The target is a WYL domain-containing protein from Clostridium ljungdahlii, possibly represented here by just one domain. Its binding site combines a patch of aromatic side chains with a pair of acidic ones.

Target sequence: MESKLGLCTLVIEGKSEALNDLCAHWFLGYHLIERTECRANFLMDEDSIHTYVPHILLQYGKSIKVLEPNSFKDAMAAILRDLMAHYLH

Starting binder, an 88-residue minibinder: QSALQAALAKLPKLARESPEAVEEAVRQILREQGFDEVAGFDADDEEEFEEVEEEIEESEAANSPELIGFLFFLRSYIRRRRRRRRRQ

Predicted complex (target, then binder):
Amino acid sequence: MESKLGLCTLVIEGKSEALNDLCAHWFLGYHLIERTECRANFLMDEDSIHTYVPHILLQYGKSIKVLEPNSFKDAMAAILRDLMAHYLH
Amino acid sequence: QSALQAALAKLPKLARESPEAVEEAVRQILREQGFDEVAGFDADDEEEFEEVEEEIEESEAANSPELIGFLFFLRSYIRRRRRRRRRQ
């Protein structure tokens, strides 16, 4: 049985300038469902959060903070750990 | 690459303007990226869209973040297109 559940909400808090850039990004902007002064919510395929979205977000460093989902925080941490291991060996 | 990124950047606006415009842009991207055999897909045919997904996934697309993003844009676009048709 194929799962039809593939959507999740990506919630990002951050500086207004960084969020402006994210909301203008062609991929994230297409999925934007809500923007407030310091928060943006995106509804997208759960797989894209784990495989593509980290490529977009890493450049923003501490100017953004992912609030949800926790699986995405784990994905970001895994990428950073892998990069650290790469440079240390 | 620059040309692919420029083409991708146009997709959200085209999707708002017209199904015909965004779908033609998608087909052009498929042709330029070497997916000619699936570029003529019918967006109303779920089986043909699955063929597009499979062709991209079986290629070296895992080495290209932009092609991965393009695949997920297509999924979102097709899902939204089906939702609009059901409401009619």

The structures are computed rather than measured, so every effect on binding is a prediction.

The target's aromatic patch comprises Trp26, Phe27, Tyr30 and His31, and its acidic pair is Asp45 and Asp47. The site also includes target Leu7, Leu43, Ser48, Thr51, Tyr52 and His55. The binder meets it with helices 1 and 4. All mutations are in the binder, and each variant is built on and compared with the working design, meaning the best so far.

## Variant 1: Tyr77Phe and Arg80Glu

Tyr77Phe and Arg80Glu, both in helix 4, are together predicted to weaken binding. Arg80 lies against target Tyr30 and hydrogen-bonds to its backbone, whereas Glu80 finds no lasting partner. Either ring at position 77 only grazes that tyrosine. The lost arginine contacts are a plausible cause, though the pair does not separate the two effects.

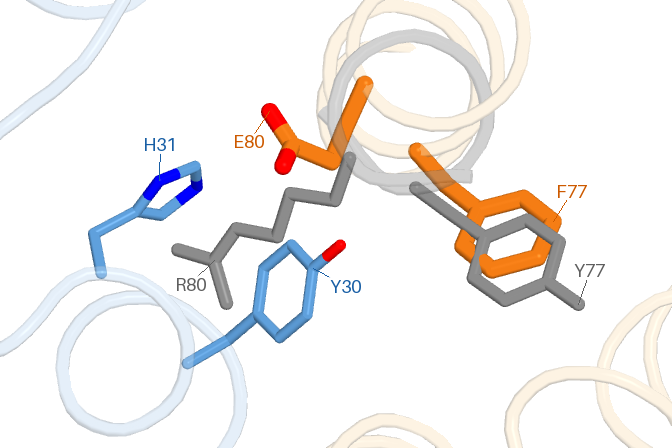
Arg80Glu and Tyr77Phe near target Tyr30 and His31, with old side chains in gray, new ones in orange and target residues in blue. Each close-up shows one of several predicted models, with close polar atoms joined by dashes; the text counts only contacts that most of the models share.

## Variant 2: Phe72Lys and Arg75Leu

With Phe72Lys and Arg75Leu in helix 4, the design ranks far lower. In the working design, Phe72 rests against target Phe27, Asp45, Asp47 and Ser48, while Arg75 forms a salt bridge with target Asp47. The variant cannot be placed reliably on the target, so its contacts are unknown. Putting a charge where a ring packs, while also removing an ion pair, probably costs too much.

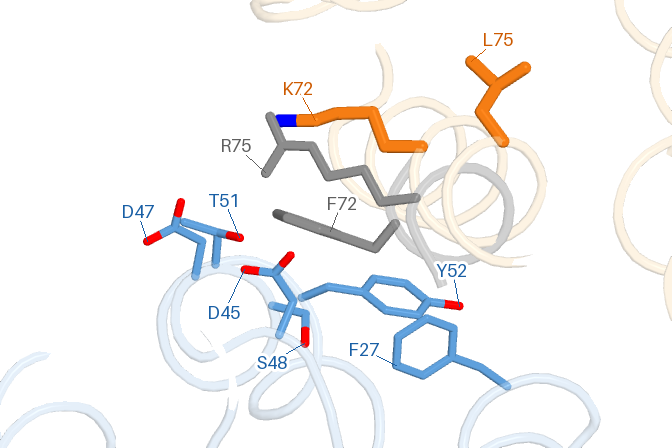
Phe72Lys and Arg75Leu superimposed on the working design's pose, with target Phe27, Asp45, Asp47, Ser48, Thr51 and Tyr52.

## Variant 3: Arg80Ser

Arg80Ser on its own is expected to reduce affinity. The arginine's packing and backbone hydrogen bond with target Tyr30 disappear, and serine, like glutamate before it, makes no persistent contact. This suggests that position 80 needs a long side chain that can deliver a hydrogen bond donor to the target.

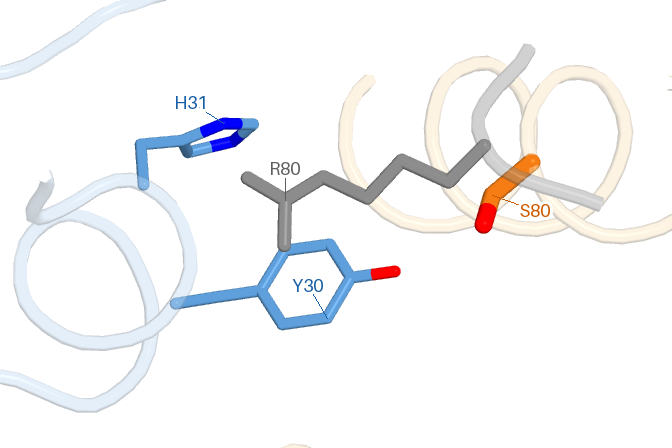
Arg80Ser beside target Tyr30 and His31.

## Variant 4: Leu8Ser and Pro65Phe

Combining Leu8Ser in helix 1 with Pro65Phe in helix 4 makes the design less likely to bind, by the model. Both positions keep their partners: target Trp26 for position 8, and target Tyr52 and His55 for position 65. Nearby contacts are both gained and lost, leaving no clear explanation. Serine may offer the tryptophan too little nonpolar surface, or proline's rigidity may matter.

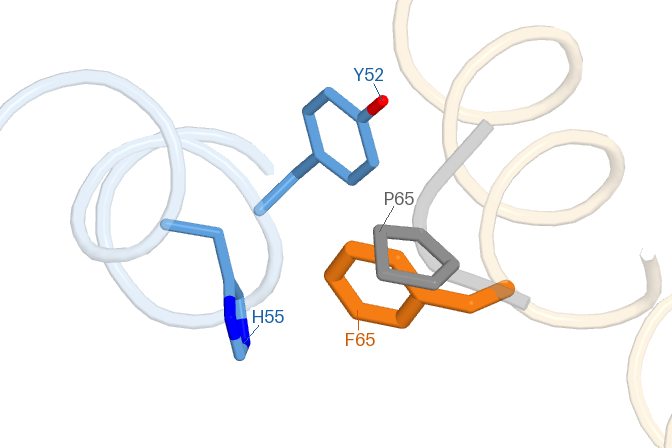
Pro65Phe with target Tyr52 and His55.

## Variant 5: Phe72Asp and Tyr77Ile

The helix 4 pair Phe72Asp and Tyr77Ile is predicted to be harmful. Asp72 still meets target Phe27 and adds a hydrogen bond to target Thr51, but gives up the ring's packing against target Asp45, Asp47 and Ser48. Ile77 settles against target Tyr30, which Tyr77 only brushes. A smaller, negative side chain near two target aspartates may outweigh those gains.

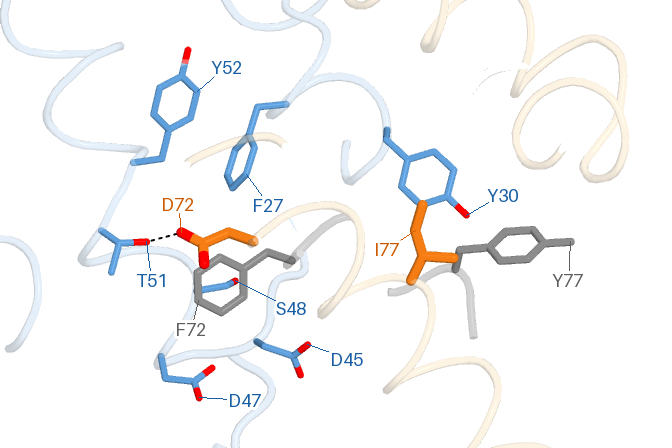
Phe72Asp and Tyr77Ile among target Phe27, Tyr30, Asp45, Asp47, Ser48, Thr51 and Tyr52.

## Variant 6: Arg79Lys

Arg79Lys, in helix 4, ranks lower. Lysine preserves the salt bridge with target Asp45, but leans on that aspartate instead of on target Leu7. Positive charge alone is apparently not enough, and arginine's longer reach and flat guanidinium group may fit this spot better.

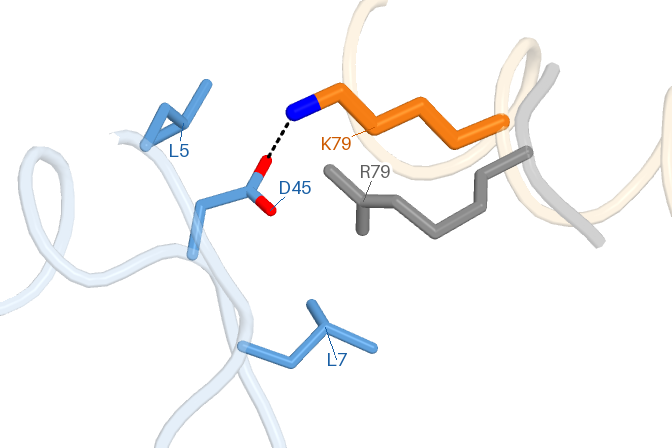
Arg79Lys with target Leu5, Leu7 and Asp45.

## Variant 7: Phe72Asn and Phe73Leu

Together, Phe72Asn and Phe73Leu are expected to reduce affinity sharply. These adjacent helix 4 rings span much of the site, with Phe72 reaching from target Phe27 to the acidic pair and Phe73 meeting target Trp26 and Tyr30. No trustworthy bound arrangement emerges for the variant. Losing so much aromatic surface is a likely reason, although neither mutation can be blamed individually.

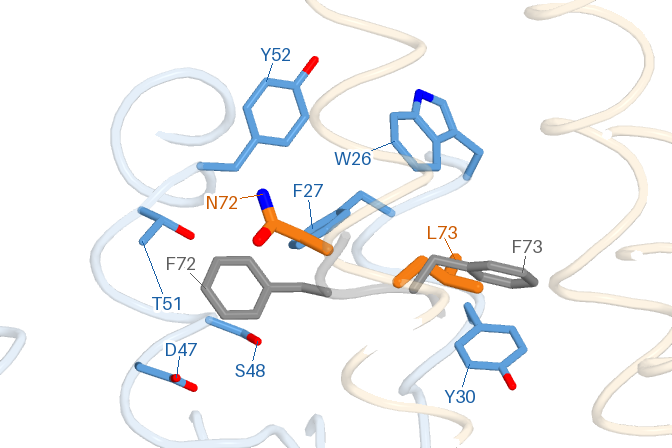
Phe72Asn and Phe73Leu with target Trp26, Phe27, Tyr30, Asp47, Ser48, Thr51 and Tyr52.

## Variant 8: Gly69Trp and Ser76Tyr

By the model, a binder with Gly69Trp and Ser76Tyr in helix 4 is far less likely to bind. Gly69 sits just within reach of target Trp26, Phe27 and Tyr52. Ser76 fits against target Tyr30 and His31, hydrogen-bonding to the latter. The variant's placement is uncertain, but crowding is a reasonable inference: small residues let a helix approach closely, and two large rings could hold it away.

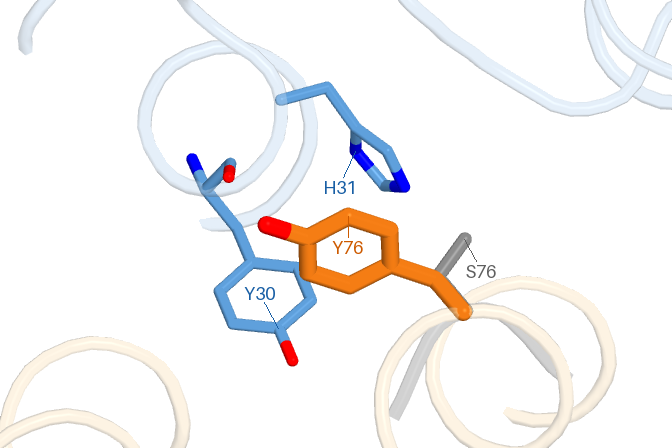
Ser76Tyr overlaid on the working design's pose, beside target Tyr30 and His31.

## Variant 9: Lys13Glu and Tyr77Phe

Lys13Glu in helix 1, paired with Tyr77Phe, is predicted to weaken binding. Position 13 has no regular target partner before or after, and position 77 still only skims target Tyr30, so their own contacts do not explain the result. Elsewhere, amid several shifts, Arg80 loses its hydrogen bond to that tyrosine's backbone. The effect may be indirect.

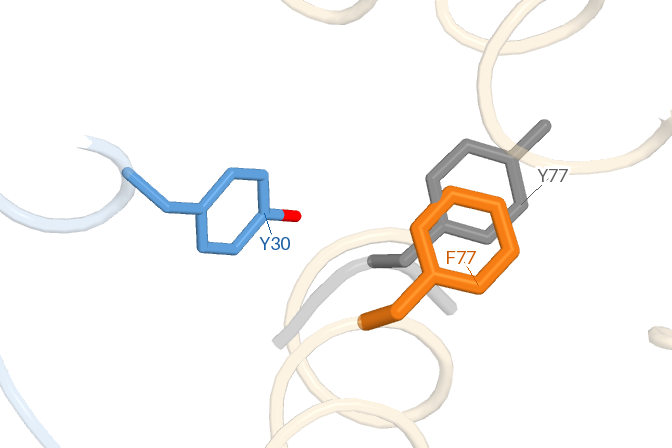
Tyr77Phe next to target Tyr30.

## Variant 10: Phe70Trp

Phe70Trp, a single mutation in helix 4, ranks much lower. Phe70 makes only glancing contact with target Trp26, yet with tryptophan there the model finds no dependable way to dock the binder. The larger ring may crowd the interface or disturb the binder's own packing. The starting sequence remains the working design.

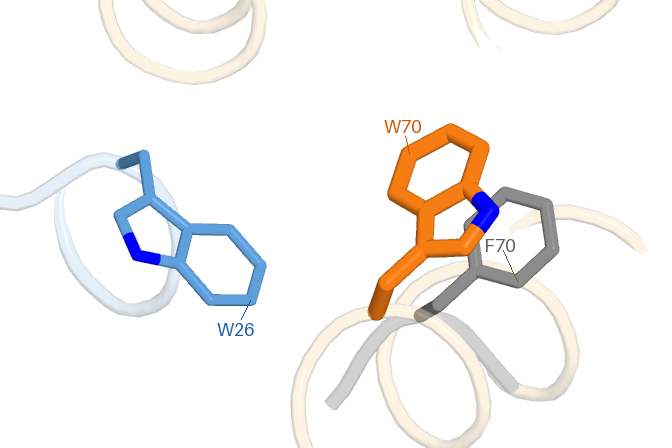
Phe70Trp near target Trp26.

## Variant 11: Phe70Leu and Tyr77Phe

Phe70Leu with Tyr77Phe is predicted to strengthen binding, and both enter the working design. The contacts offer little explanation: positions 70 and 77 remain at the fringes of target Trp26 and Tyr30, respectively, and binder Pro12 loses its contact with that tyrosine. A preference for less bulk at position 70 would agree with the tryptophan result. However, neither mutation has been tested alone, so the gain belongs to the pair.

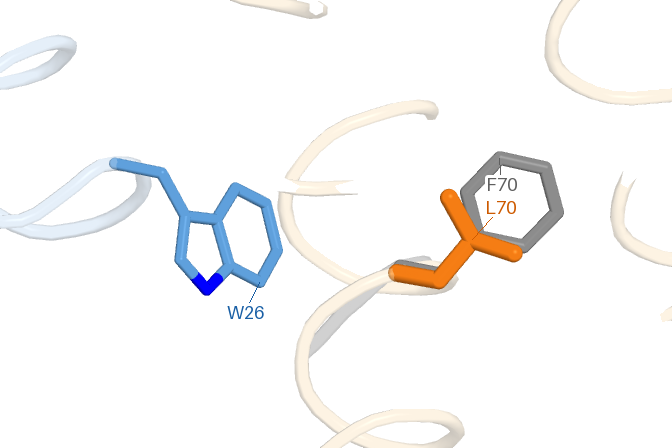
Phe70Leu near target Trp26.

## Variant 12: Pro12Val

In helix 1, Pro12Val is expected to reduce affinity greatly. Proline rests on target Trp26, while valine touches both that residue and target Tyr30. Other contacts appear too, although Ser76 slips off the tyrosine. These changes do not account for so large a drop. Perhaps proline's constrained backbone sets the shape of helix 1; in any case, more contacts need not mean a better design.

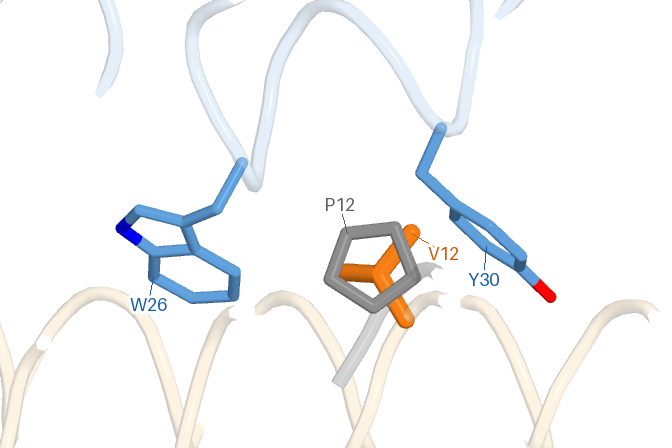
Pro12Val with target Trp26 and Tyr30.

## Variant 13: Phe73Leu

Taken alone, Phe73Leu is predicted to be harmful. Leucine retains the contacts with target Trp26 and Tyr30 and adds target Phe27. However, Ser76 loses its packing against target Tyr30 and its hydrogen bond to target His31, and Phe72 parts from target Asp47. A flat ring may seat helix 4 on the aromatic patch better than a branched aliphatic side chain does.

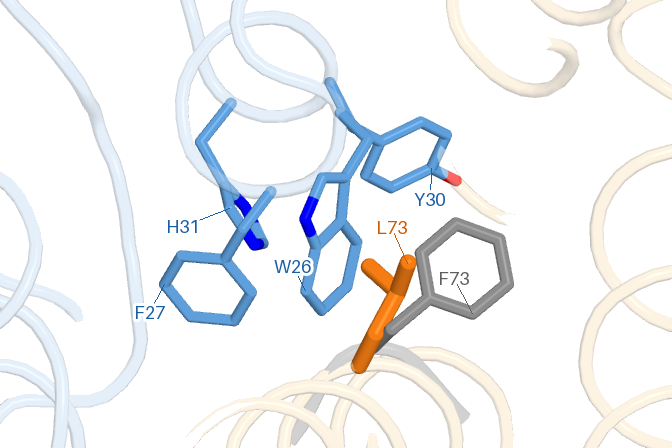
Phe73Leu among target Trp26, Phe27, Tyr30 and His31.

## Variant 14: Leu11Phe and Arg75Lys

The variant carrying Leu11Phe in helix 1 and Arg75Lys in helix 4 ranks far lower. Phe11 presses against target Trp26, which leucine hardly reaches, and Lys75 maintains the salt bridge with target Asp47. Meanwhile, Ser76 loses its hold on target Tyr30 and His31. Either mutation might shift how the helices sit, but the local contacts do not reveal which.

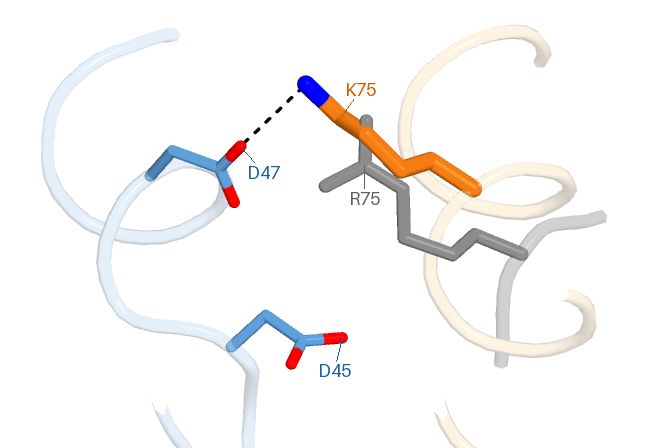
Arg75Lys beside target Asp45 and Asp47.

## Variant 15: Ala9Asn

Ala9Asn, in helix 1, makes the design more likely to bind, by the model, and is carried forward. Like alanine, asparagine scarcely meets target Trp26. The new contact is elsewhere, between binder Phe73 and target Phe27. A subtle repositioning could be responsible, as no direct interaction of Asn9 explains the gain.

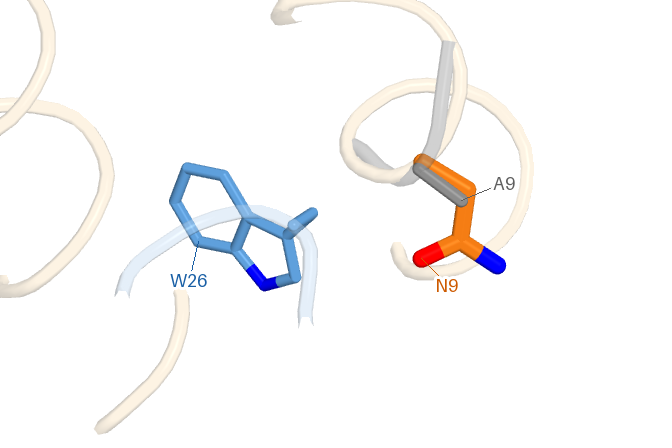
Ala9Asn near target Trp26.

## Variant 16: Phe77Val

Phe77Val is expected to enhance affinity, and it joins the working design. Valine nestles against target Tyr30 where phenylalanine only grazes it. Leu11 also closes on target Trp26, although Ser76 stops packing against target His31 and Arg79 leaves target Leu7. A compact, branched side chain seems to fit the tyrosine better than a ring does. Isoleucine makes the same contact in variant 5, where Phe72Asp may mask a benefit.

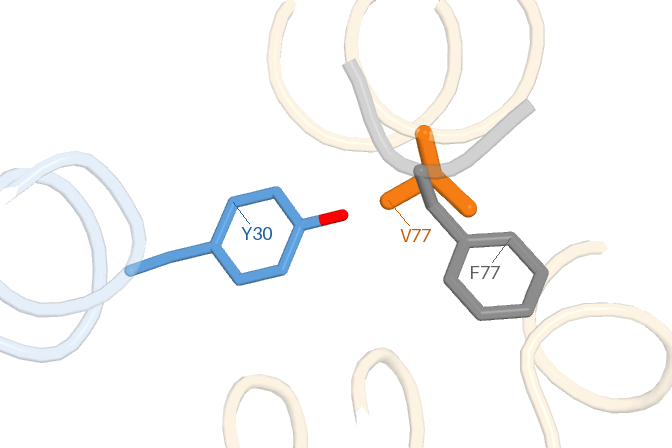
Phe77Val next to target Tyr30.

## Variant 17: Arg80Ile

Arg80Ile is predicted to weaken binding. In the current working design, Arg80 lies along target Tyr30 and hydrogen-bonds to target His31. Isoleucine instead touches target Leu7 and His31, and its side chain cannot form a hydrogen bond. As with serine and glutamate, the likely shortfall is arginine's combination of reach, packing and hydrogen bond donation.

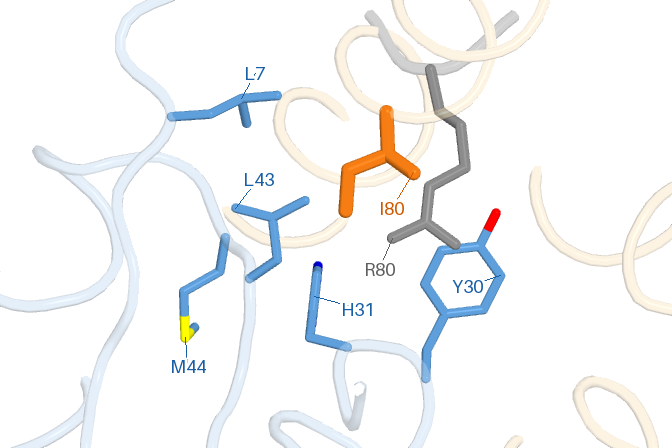
Arg80Ile with target Leu7, Tyr30, His31, Leu43 and Met44.

## The resulting design

The best design overall is variant 16, which differs from the start by Ala9Asn, Phe70Leu and Tyr77Val. It ranks far higher than the starting binder, and its interface is modelled with confidence.

Final sequence: QSALQAALNKLPKLARESPEAVEEAVRQILREQGFDEVAGFDADDEEEFEEVEEEIEESEAANSPELIGLLFFLRSVIRRRRRRRRRQ

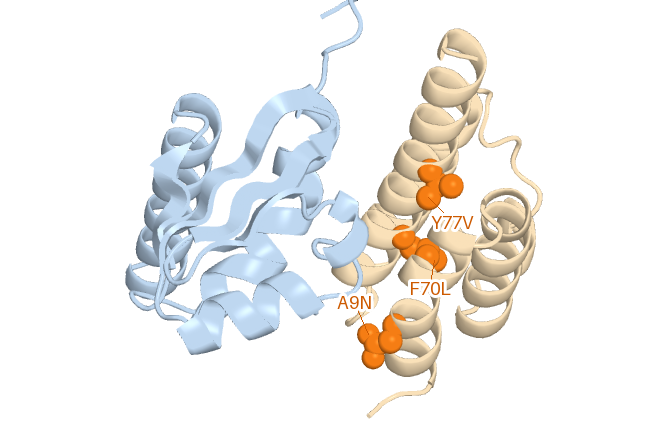
The whole final complex, with the target in pale blue, the binder in pale orange and side chains that differ from the start as orange spheres.

## What this target wants

The predictions favor nonpolar coverage of the target's aromatic patch. On binder helix 4, Phe73 meets target Trp26, Phe27 and Tyr30, Phe72 meets target Phe27, Ser48 and Thr51, and compact Val77 meets target Tyr30. Binder Pro65 and Ile68 extend the interface across target Thr51, Tyr52 and His55. From helix 1, Leu8, Leu11 and Pro12 gather around target Trp26, while Ala15 touches target Tyr30. At the margins, the favored design has Asn9 and Leu70.

The polar part of the site is predicted to prefer arginines. Binder Arg75, Arg79 and Arg83 form salt bridges with the target's acidic pair, and Arg80 combines packing on target Tyr30 with a hydrogen bond to target His31.

The predictions argue against replacing binder Pro12, Phe73 or Arg80, using lysine at position 79, or enlarging position 70 to tryptophan. With less certainty, because the evidence comes from paired mutations, they also disfavor polar or charged residues at position 72 and bulky rings at positions 69 and 76.